# Side-chain swaps in a nanobody against a bacterial Dabb family protein

A lone aspartate stands out on this patch of a bacterial Dabb family protein: it is the only acidic residue in a largely helical site rich in alanine. The binder is a nanobody, and both chains are numbered sequentially, without an antibody numbering scheme. None of these binders has been made or tested, so all structures and binding effects are predictions.

Target sequence: MPIRHLVLLKFKPEVSAQQQAELEHAFCALQDAIADVISLEWGRNNSPEGLVKGFTHCFNLTFADDTGRARYLPHPVHQAFVAQLKPALDDVLVFDYTV

Starting nanobody: QVQLQESGGGLVQAGGSLRLSCAASGSTSRIALTGWYRQAPGKEREFVAAIFRNGVILYADSVKGRFTISRDNAKNTVYLQMNSLKPEDTAVYYCAVRVKGRTHEEYWGQGTQVTVSS

A model of the two together, with the target as the first chain:
């Protein structure tokens, strides 16, 4: 059963637009490094309702099943990316569900 | 098909430097990333660094600040500059490429030995 892996990002206020762009490109690059990422789409939060809570980015990854996700999470390229991403974040929200 | 040739390994004293090269030949136009990996005796192969087609670079925490990956597109060659080498950096170093396509193919070099003496 396919899994959607949604990652919402809240960046620290000192993280520049250029630094955000670099991290966006790095996140997108994971699909080239890790075969288990079937698809990746993302966008900036444009919700008009005033309920965004400072989360400006959402990345939506798809895995074929829980085994694919289990290989992705400890994958060394993913871990190297997380080490680069984590210092730039005030918060992160992860929401996974089965399709 | 992509063929990879590593070079630049050898014996060096702790604190020294080496530069590894990974020359790619064959069908190189679809290479999405080039990575360096290493395997010490009795250990599993571990990620060292990667450079992506779009210019993204990632490092393992254990080498960040000491190693620098770079690319010369004219020579189809990726380099790993290794500074401040430690005995724990001793390993066989492999380059690998992933090729973008329907199945995301990987190609590996044969490896080059790096030995760091104390």
């Amino acid at each position: 059963m396919p899994i959607r892996h949604l990652v919402l990002l809240k960046f620290k206020p000192e993280v520049s637009a250029q630094q955000q762009a670099e991290l966006e490109h790095a996140f997108c690059a994971l699909q080239d490094a890790i075969a288990d990422v079937i698809s990746l789409e993302w966008g900036r939060n444009n919700s008009p309702e005033g309920l965004v809570k400072g989360f400006t980015h959402c990345f939506n990854l798809t895995f074929a099943d829980d085994t694919g996700r289990a290989r992705y999470l400890p994958h060394p390229v993913h871990q190297a990316f997380v080490a680069q991403l984590k210092p730039a974040l005030d918060d992160v929200l992860v929401f996974d569900y089965t399709v | 098909q992509v063929q990879l040739q590593e070079s630049g390994g050898g014996l060096v004293q702790a604190g020294g430097s080496l530069r590894l090269s990974c020359a790619a030949s064959g069908s190189t136009s679809r290479i999405a990333l080039t990575g360096w990996y290493r395997q010490a005796p009795g250990k599993e192969r571990e990620f060292v660094a990667a450079i992506f087609r779009n210019g993204v670079i990632l490092y393992a925490d254990s080498v960040k600040g000491r190693f620098t990956i770079s690319r010369d597109n004219a020579k189809n060659t990726v380099y790993l500059q290794m500074n401040s080498l430690k005995p724990e950096d001793t390993a066989v170093y492999y380059c690998a490429v992933r090729v973008k396509g329907r199945t995301h193919e990987e190609y590996w070099g044969q490896g080059t030995q790096v030995t760091v003496s104390s």

Each design is compared with the reference, the best nanobody up to that point.

## L58Q

What happens when Leu58 in the nanobody's CDR2 becomes glutamine? The swap is predicted to weaken binding greatly. Leucine rests against the target's Ala80 and Phe81, whereas the glutamine design has no reliable placement on the target. A polar amide probably suits this nonpolar surface poorly. The starting nanobody remains the reference.

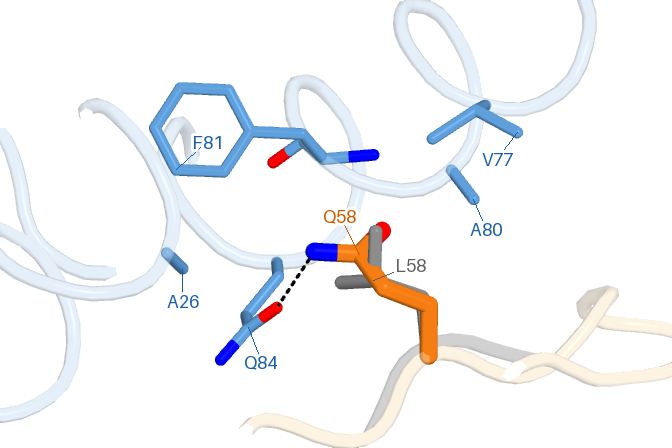
L58Q beside target Ala26, Val77, Ala80, Phe81 and Gln84, with the old side chain gray, the new one orange and the target's residues blue. These views use one predicted model apiece and draw its polar contacts as dashes; the description keeps to bonds found in a majority of the models.

## N54K

How does lysine compare with Asn54 in CDR2? Predicted binding is about the same, and the reference stays. Asparagine only brushes the target's His25 and Ala29, and lysine makes no lasting contact, so there seems to be little to lose or gain.

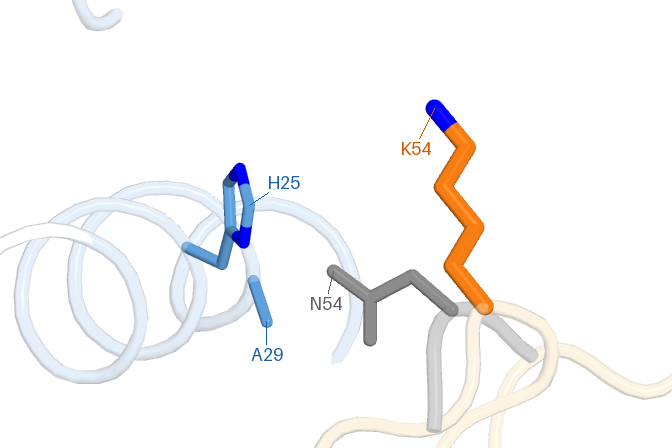
N54K with target His25 and Ala29.

## L33S

What does serine do in place of Leu33 in CDR1? This design is predicted to bind far more weakly and is set aside. Leucine lies against the target's Ala33; with serine, the modelled complex becomes uncertain. The small, polar side chain presumably cannot cover the alanine's methyl group as leucine does.

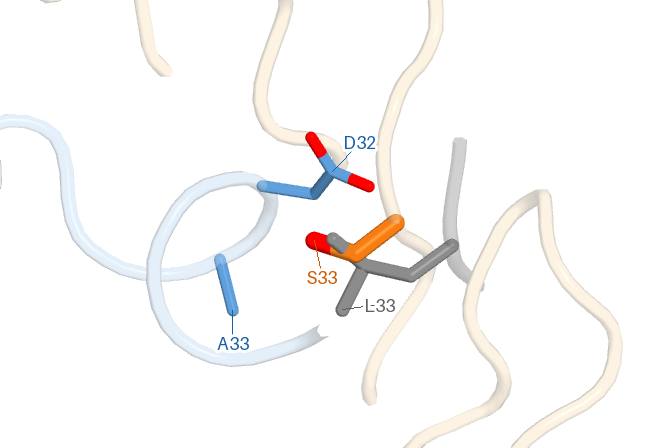
L33S with target Asp32 and Ala33.

## L33M

And if the nanobody's Leu33 becomes methionine? The swap is predicted to strengthen binding, and it enters the reference. Methionine meets the same target residue, Ala33, while the salt bridge from Lys100 in CDR3 to the target's Asp32 disappears. These contacts do not explain the gain, though a flexible, unbranched nonpolar chain may fit the surface more comfortably.

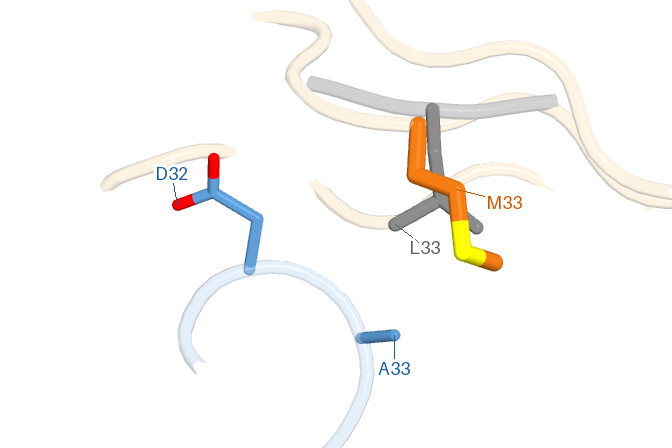
L33M with target Asp32 and Ala33.

## L58I

How does isoleucine fare in place of its isomer, Leu58 in CDR2? It is predicted to weaken binding, so leucine stays. In the current reference, leucine touches the target's Phe81; isoleucine touches Ala80 instead. Branching closer to the backbone may keep it from reaching the aromatic ring.

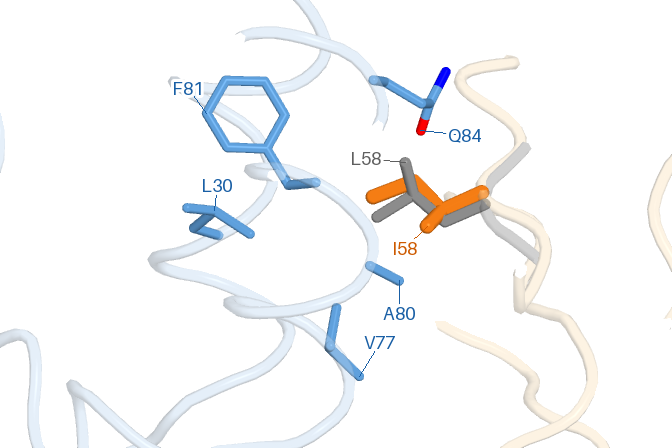
L58I with target Leu30, Val77, Ala80, Phe81 and Gln84.

## H104Y

What follows from replacing His104 in CDR3 with tyrosine? The design is predicted to bind more tightly, making L33M+H104Y the reference. Histidine only grazes the target's Gln31 and Ala35, whereas tyrosine both leans on the target's Asp32 and hydrogen-bonds to it. A phenolic hydroxyl is a good donor for a carboxylate, which plausibly outweighs the hydrogen bond that the nanobody's Arg98 loses to the backbone of target Ala33.

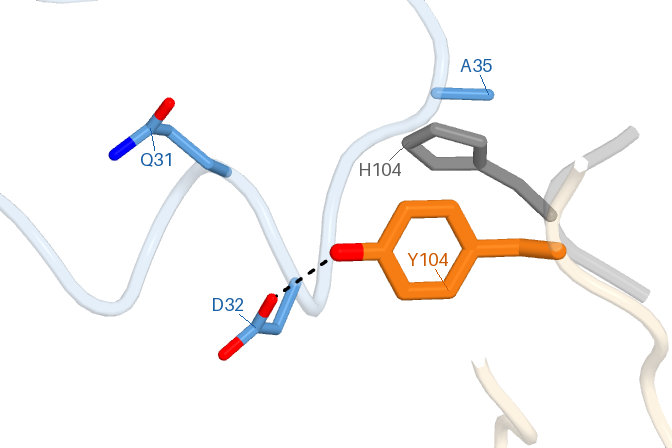
H104Y with target Gln31, Asp32 and Ala35.

## L58N

What is the effect of asparagine at position 58 of CDR2? It is predicted to weaken binding sharply, and the reference is unchanged. Leucine here covers the target's Ala80 and Phe81, but the asparagine design yields no trustworthy arrangement of the two proteins. Asparagine is close to leucine in shape, so polarity is the likely problem, as with glutamine.

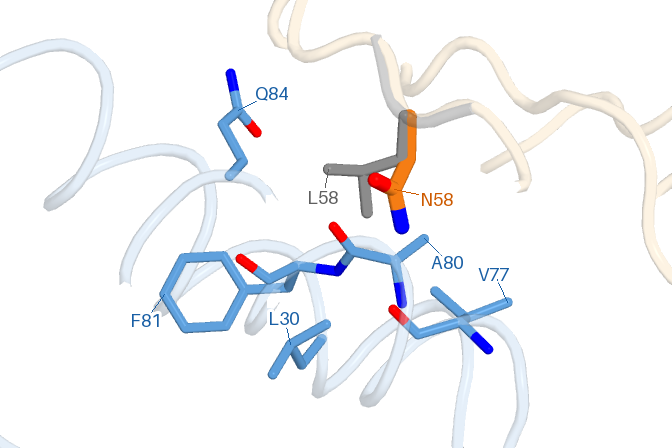
L58N, laid onto the earlier design's pose, with target Leu30, Val77, Ala80, Phe81 and Gln84.

## F52V

What if Phe52 in CDR2 becomes valine? The nanobody is then predicted to bind much more weakly, so the swap is dropped. The phenyl ring spreads over the target's Ala29, Asp32 and Ala33, while valine reaches only Ala29. The nanobody's Arg98 picks up a contact with target Ala35, but this apparently cannot replace the ring's broad coverage.

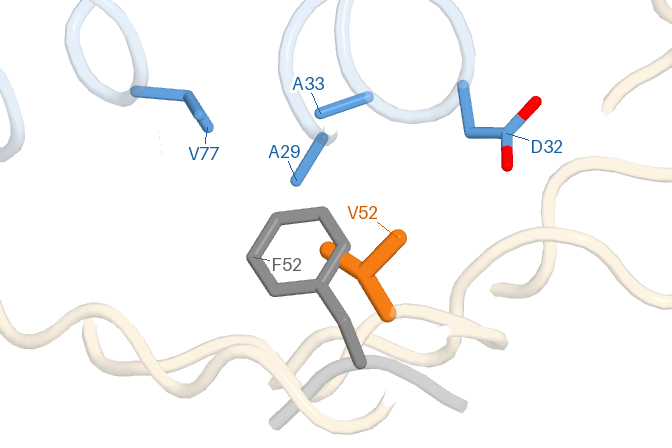
F52V with target Ala29, Asp32, Ala33 and Val77.

## M33R

How does arginine serve in place of Met33 in CDR1? The swap is predicted to weaken binding severely, and methionine is retained. Methionine sits against the target's Ala33, whereas the arginine design cannot be placed with confidence. Although the target's Asp32 is nearby, a bulky charged group probably fits badly where a nonpolar chain meets alanine.

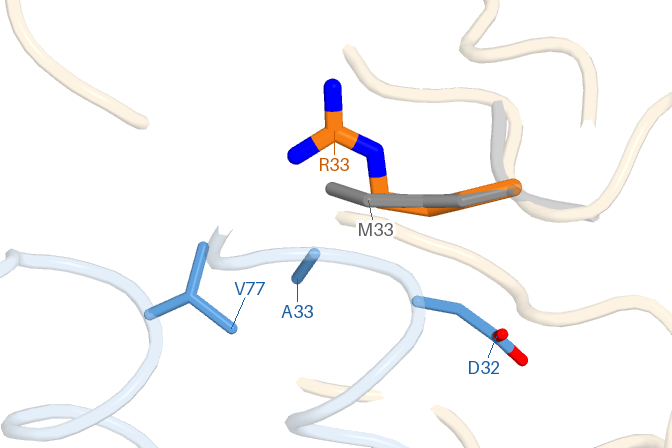
M33R, laid onto the earlier design's pose, with target Asp32, Ala33 and Val77.

## Y59N

What comes of exchanging Tyr59 in CDR2 for asparagine? Binding is predicted to be essentially unchanged, and the reference keeps tyrosine. Both side chains merely skim the target's Ala80, which suggests that this position contributes little to the interface.

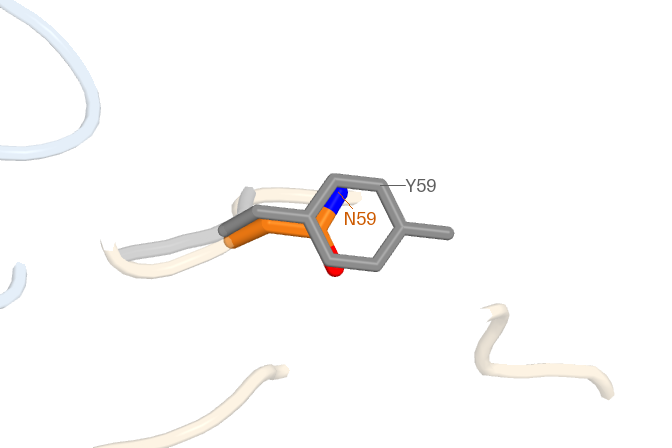
Y59N, with no target residue close enough to be drawn.

## R98A

What does trimming Arg98 in CDR3 to alanine do? It is predicted to weaken binding and is not carried forward. Arginine hydrogen-bonds to the backbone of the target's Asp32 and lies against Ala33; alanine hardly reaches either. The nanobody's Phe52 and Tyr104 also lose their hold on Asp32, so arginine may help to position its neighbours.

New contacts form, evidently without making up the loss. The nanobody's Lys100 and Tyr104 hydrogen-bond to the target backbone at Gln31 and Ala33 respectively, and its framework Phe47 meets target Ala80.

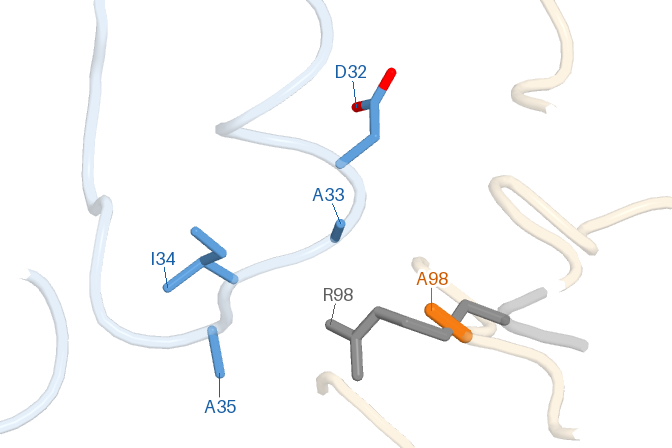
R98A with target Asp32, Ala33, Ile34 and Ala35.

## M33L

With Tyr104 in the nanobody, what happens if Met33 in CDR1 returns to leucine? The design is predicted to bind more weakly, so methionine stays. Leucine touches the target's Asp32 as well as Ala33, while methionine touches only Ala33. The contacts again leave the preference unexplained, but it holds with either histidine or tyrosine at nanobody position 104.

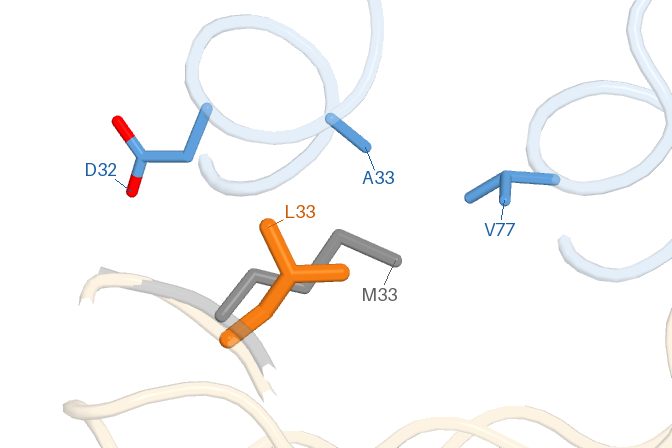
M33L with target Asp32, Ala33 and Val77.

## L58I alongside L33M+H104Y

How does isoleucine at CDR2 position 58 fare in this later reference? Once more it is predicted to weaken binding, and leucine is kept. Leucine spans the target's Ala80 and Phe81, and isoleucine retains only Ala80. The nanobody's Phe47 gains a contact with Ala80, and its Arg98 a hydrogen bond to the backbone of target Ala33. Losing Phe81 is common to both isoleucine designs and is the likeliest cause.

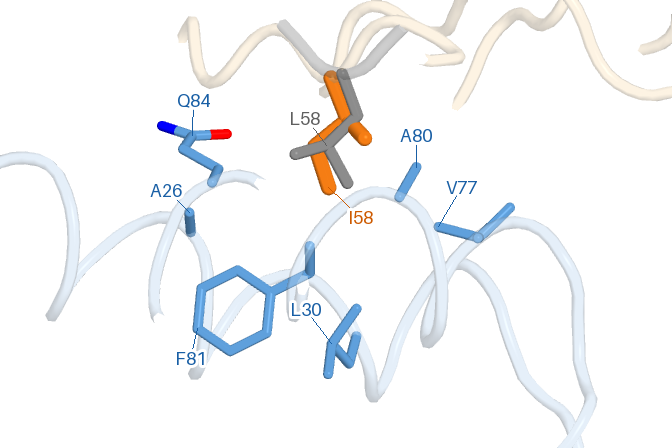
L58I with target Ala26, Leu30, Val77, Ala80, Phe81 and Gln84.

## R98G

What about glycine in place of Arg98 in CDR3? This design is predicted to bind far more weakly, and the reference stands. Arginine's hydrogen bond to the target's Asp32 backbone and its contact with Ala33 vanish, with nothing steady replacing them. The nanobody's Tyr104 loses its hydrogen bond to Asp32, and its Leu58 leaves target Ala80.

The nanobody's Phe47, Lys100 and Tyr104 make the same new contacts as in R98A. Glycine may cost more than alanine because it also loosens the loop.

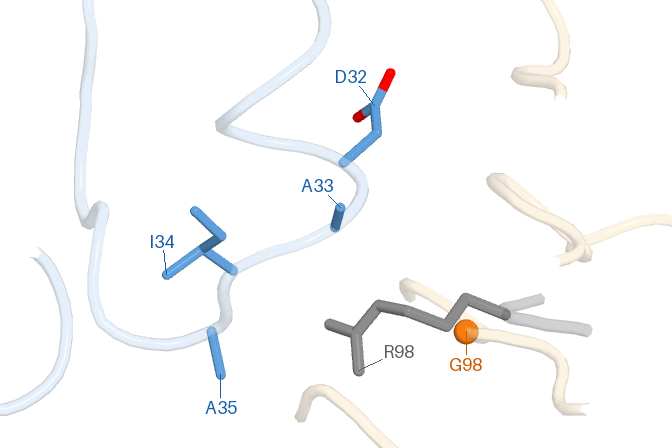
R98G with target Asp32, Ala33, Ile34 and Ala35.

## Y104R

How does arginine compare with Tyr104 in CDR3? The swap is predicted to weaken binding, so tyrosine remains. Tyrosine rests on the target's Asp32 and hydrogen-bonds to it, whereas arginine bonds to the target backbone at Gln31 and Val37. The nanobody's Lys100 regains its salt bridge with Asp32, but that flexible pairing appears to be worth less than tyrosine's direct grip.

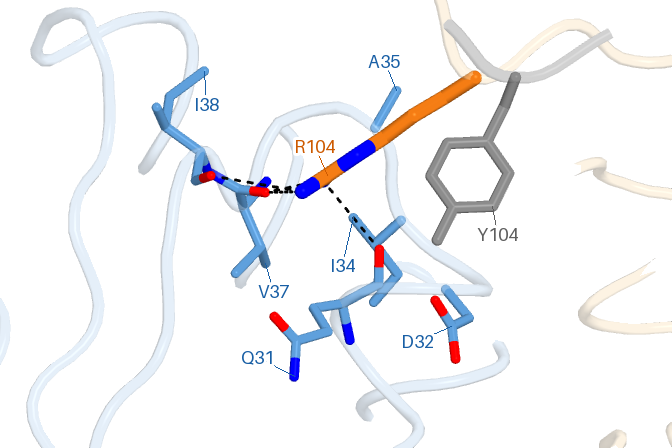
Y104R with target Gln31, Asp32, Ile34, Ala35, Val37 and Ile38.

## V56A

What results when Val56 in CDR2 becomes alanine? The design is predicted to bind more tightly and becomes the reference. Valine touches the target's His25, Ala26 and Ala29. Alanine gives up Ala29 but keeps the others, and the nanobody's Asn54 now hydrogen-bonds to the backbone of His25. The smaller side chain may let the loop settle closer to the helix.

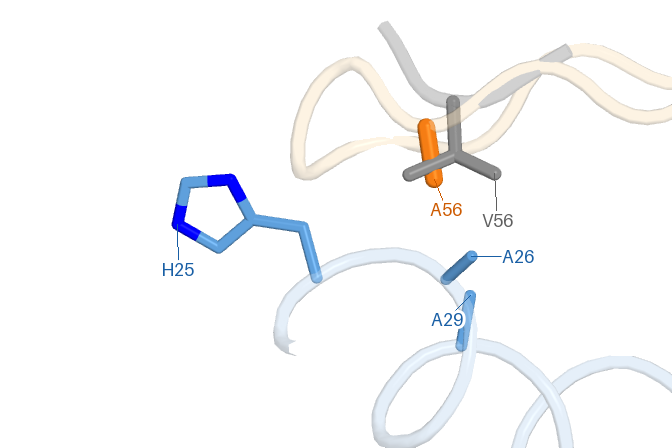
V56A with target His25, Ala26 and Ala29.

## The resulting nanobody

The best design overall is L33M+V56A+H104Y. It is predicted to bind far more tightly than the starting nanobody, and its interface is modelled with confidence.

Final nanobody: QVQLQESGGGLVQAGGSLRLSCAASGSTSRIAMTGWYRQAPGKEREFVAAIFRNGAILYADSVKGRFTISRDNAKNTVYLQMNSLKPEDTAVYYCAVRVKGRTYEEYWGQGTQVTVSS

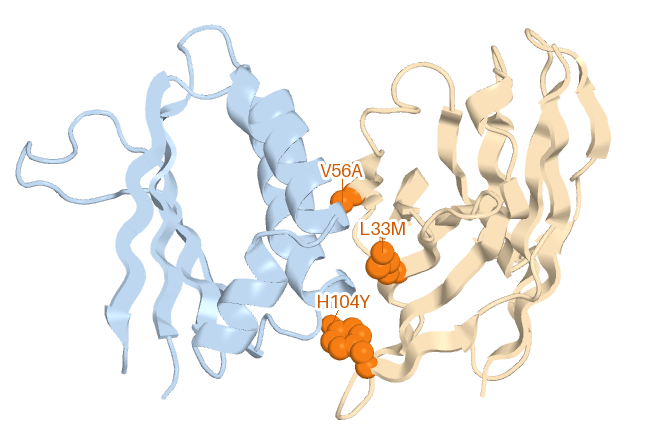
The whole final complex, with the target pale blue, the nanobody pale orange and the side chains that differ from the start as orange spheres.

## What this target wants from a binder

Around the target's Asp32 and Ala33, the predictions favor close packing backed by hydrogen bonds. On the nanobody, that means a broad ring at 52, methionine ahead of leucine at 33, arginine at 98 to reach the target backbone, and tyrosine at 104 to engage the aspartate. A salt bridge from the nanobody's Lys100 appears dispensable.

At the target's Ala80 and Phe81, they favor leucine at nanobody position 58. Near the target's His25 and Ala26, they prefer alanine to valine at 56, with the nanobody's Asn54 bonding to the helix backbone. The nanobody's Ala32 also contacts target Asp32, and its Phe47 contacts target Pro76 and Val77, but neither is varied here.

The predictions argue against polar or charged side chains at nanobody position 33, amides or isoleucine at 58, small residues at 52 or 98, and arginine at 104. Position 59 appears tolerant, judging from a single swap.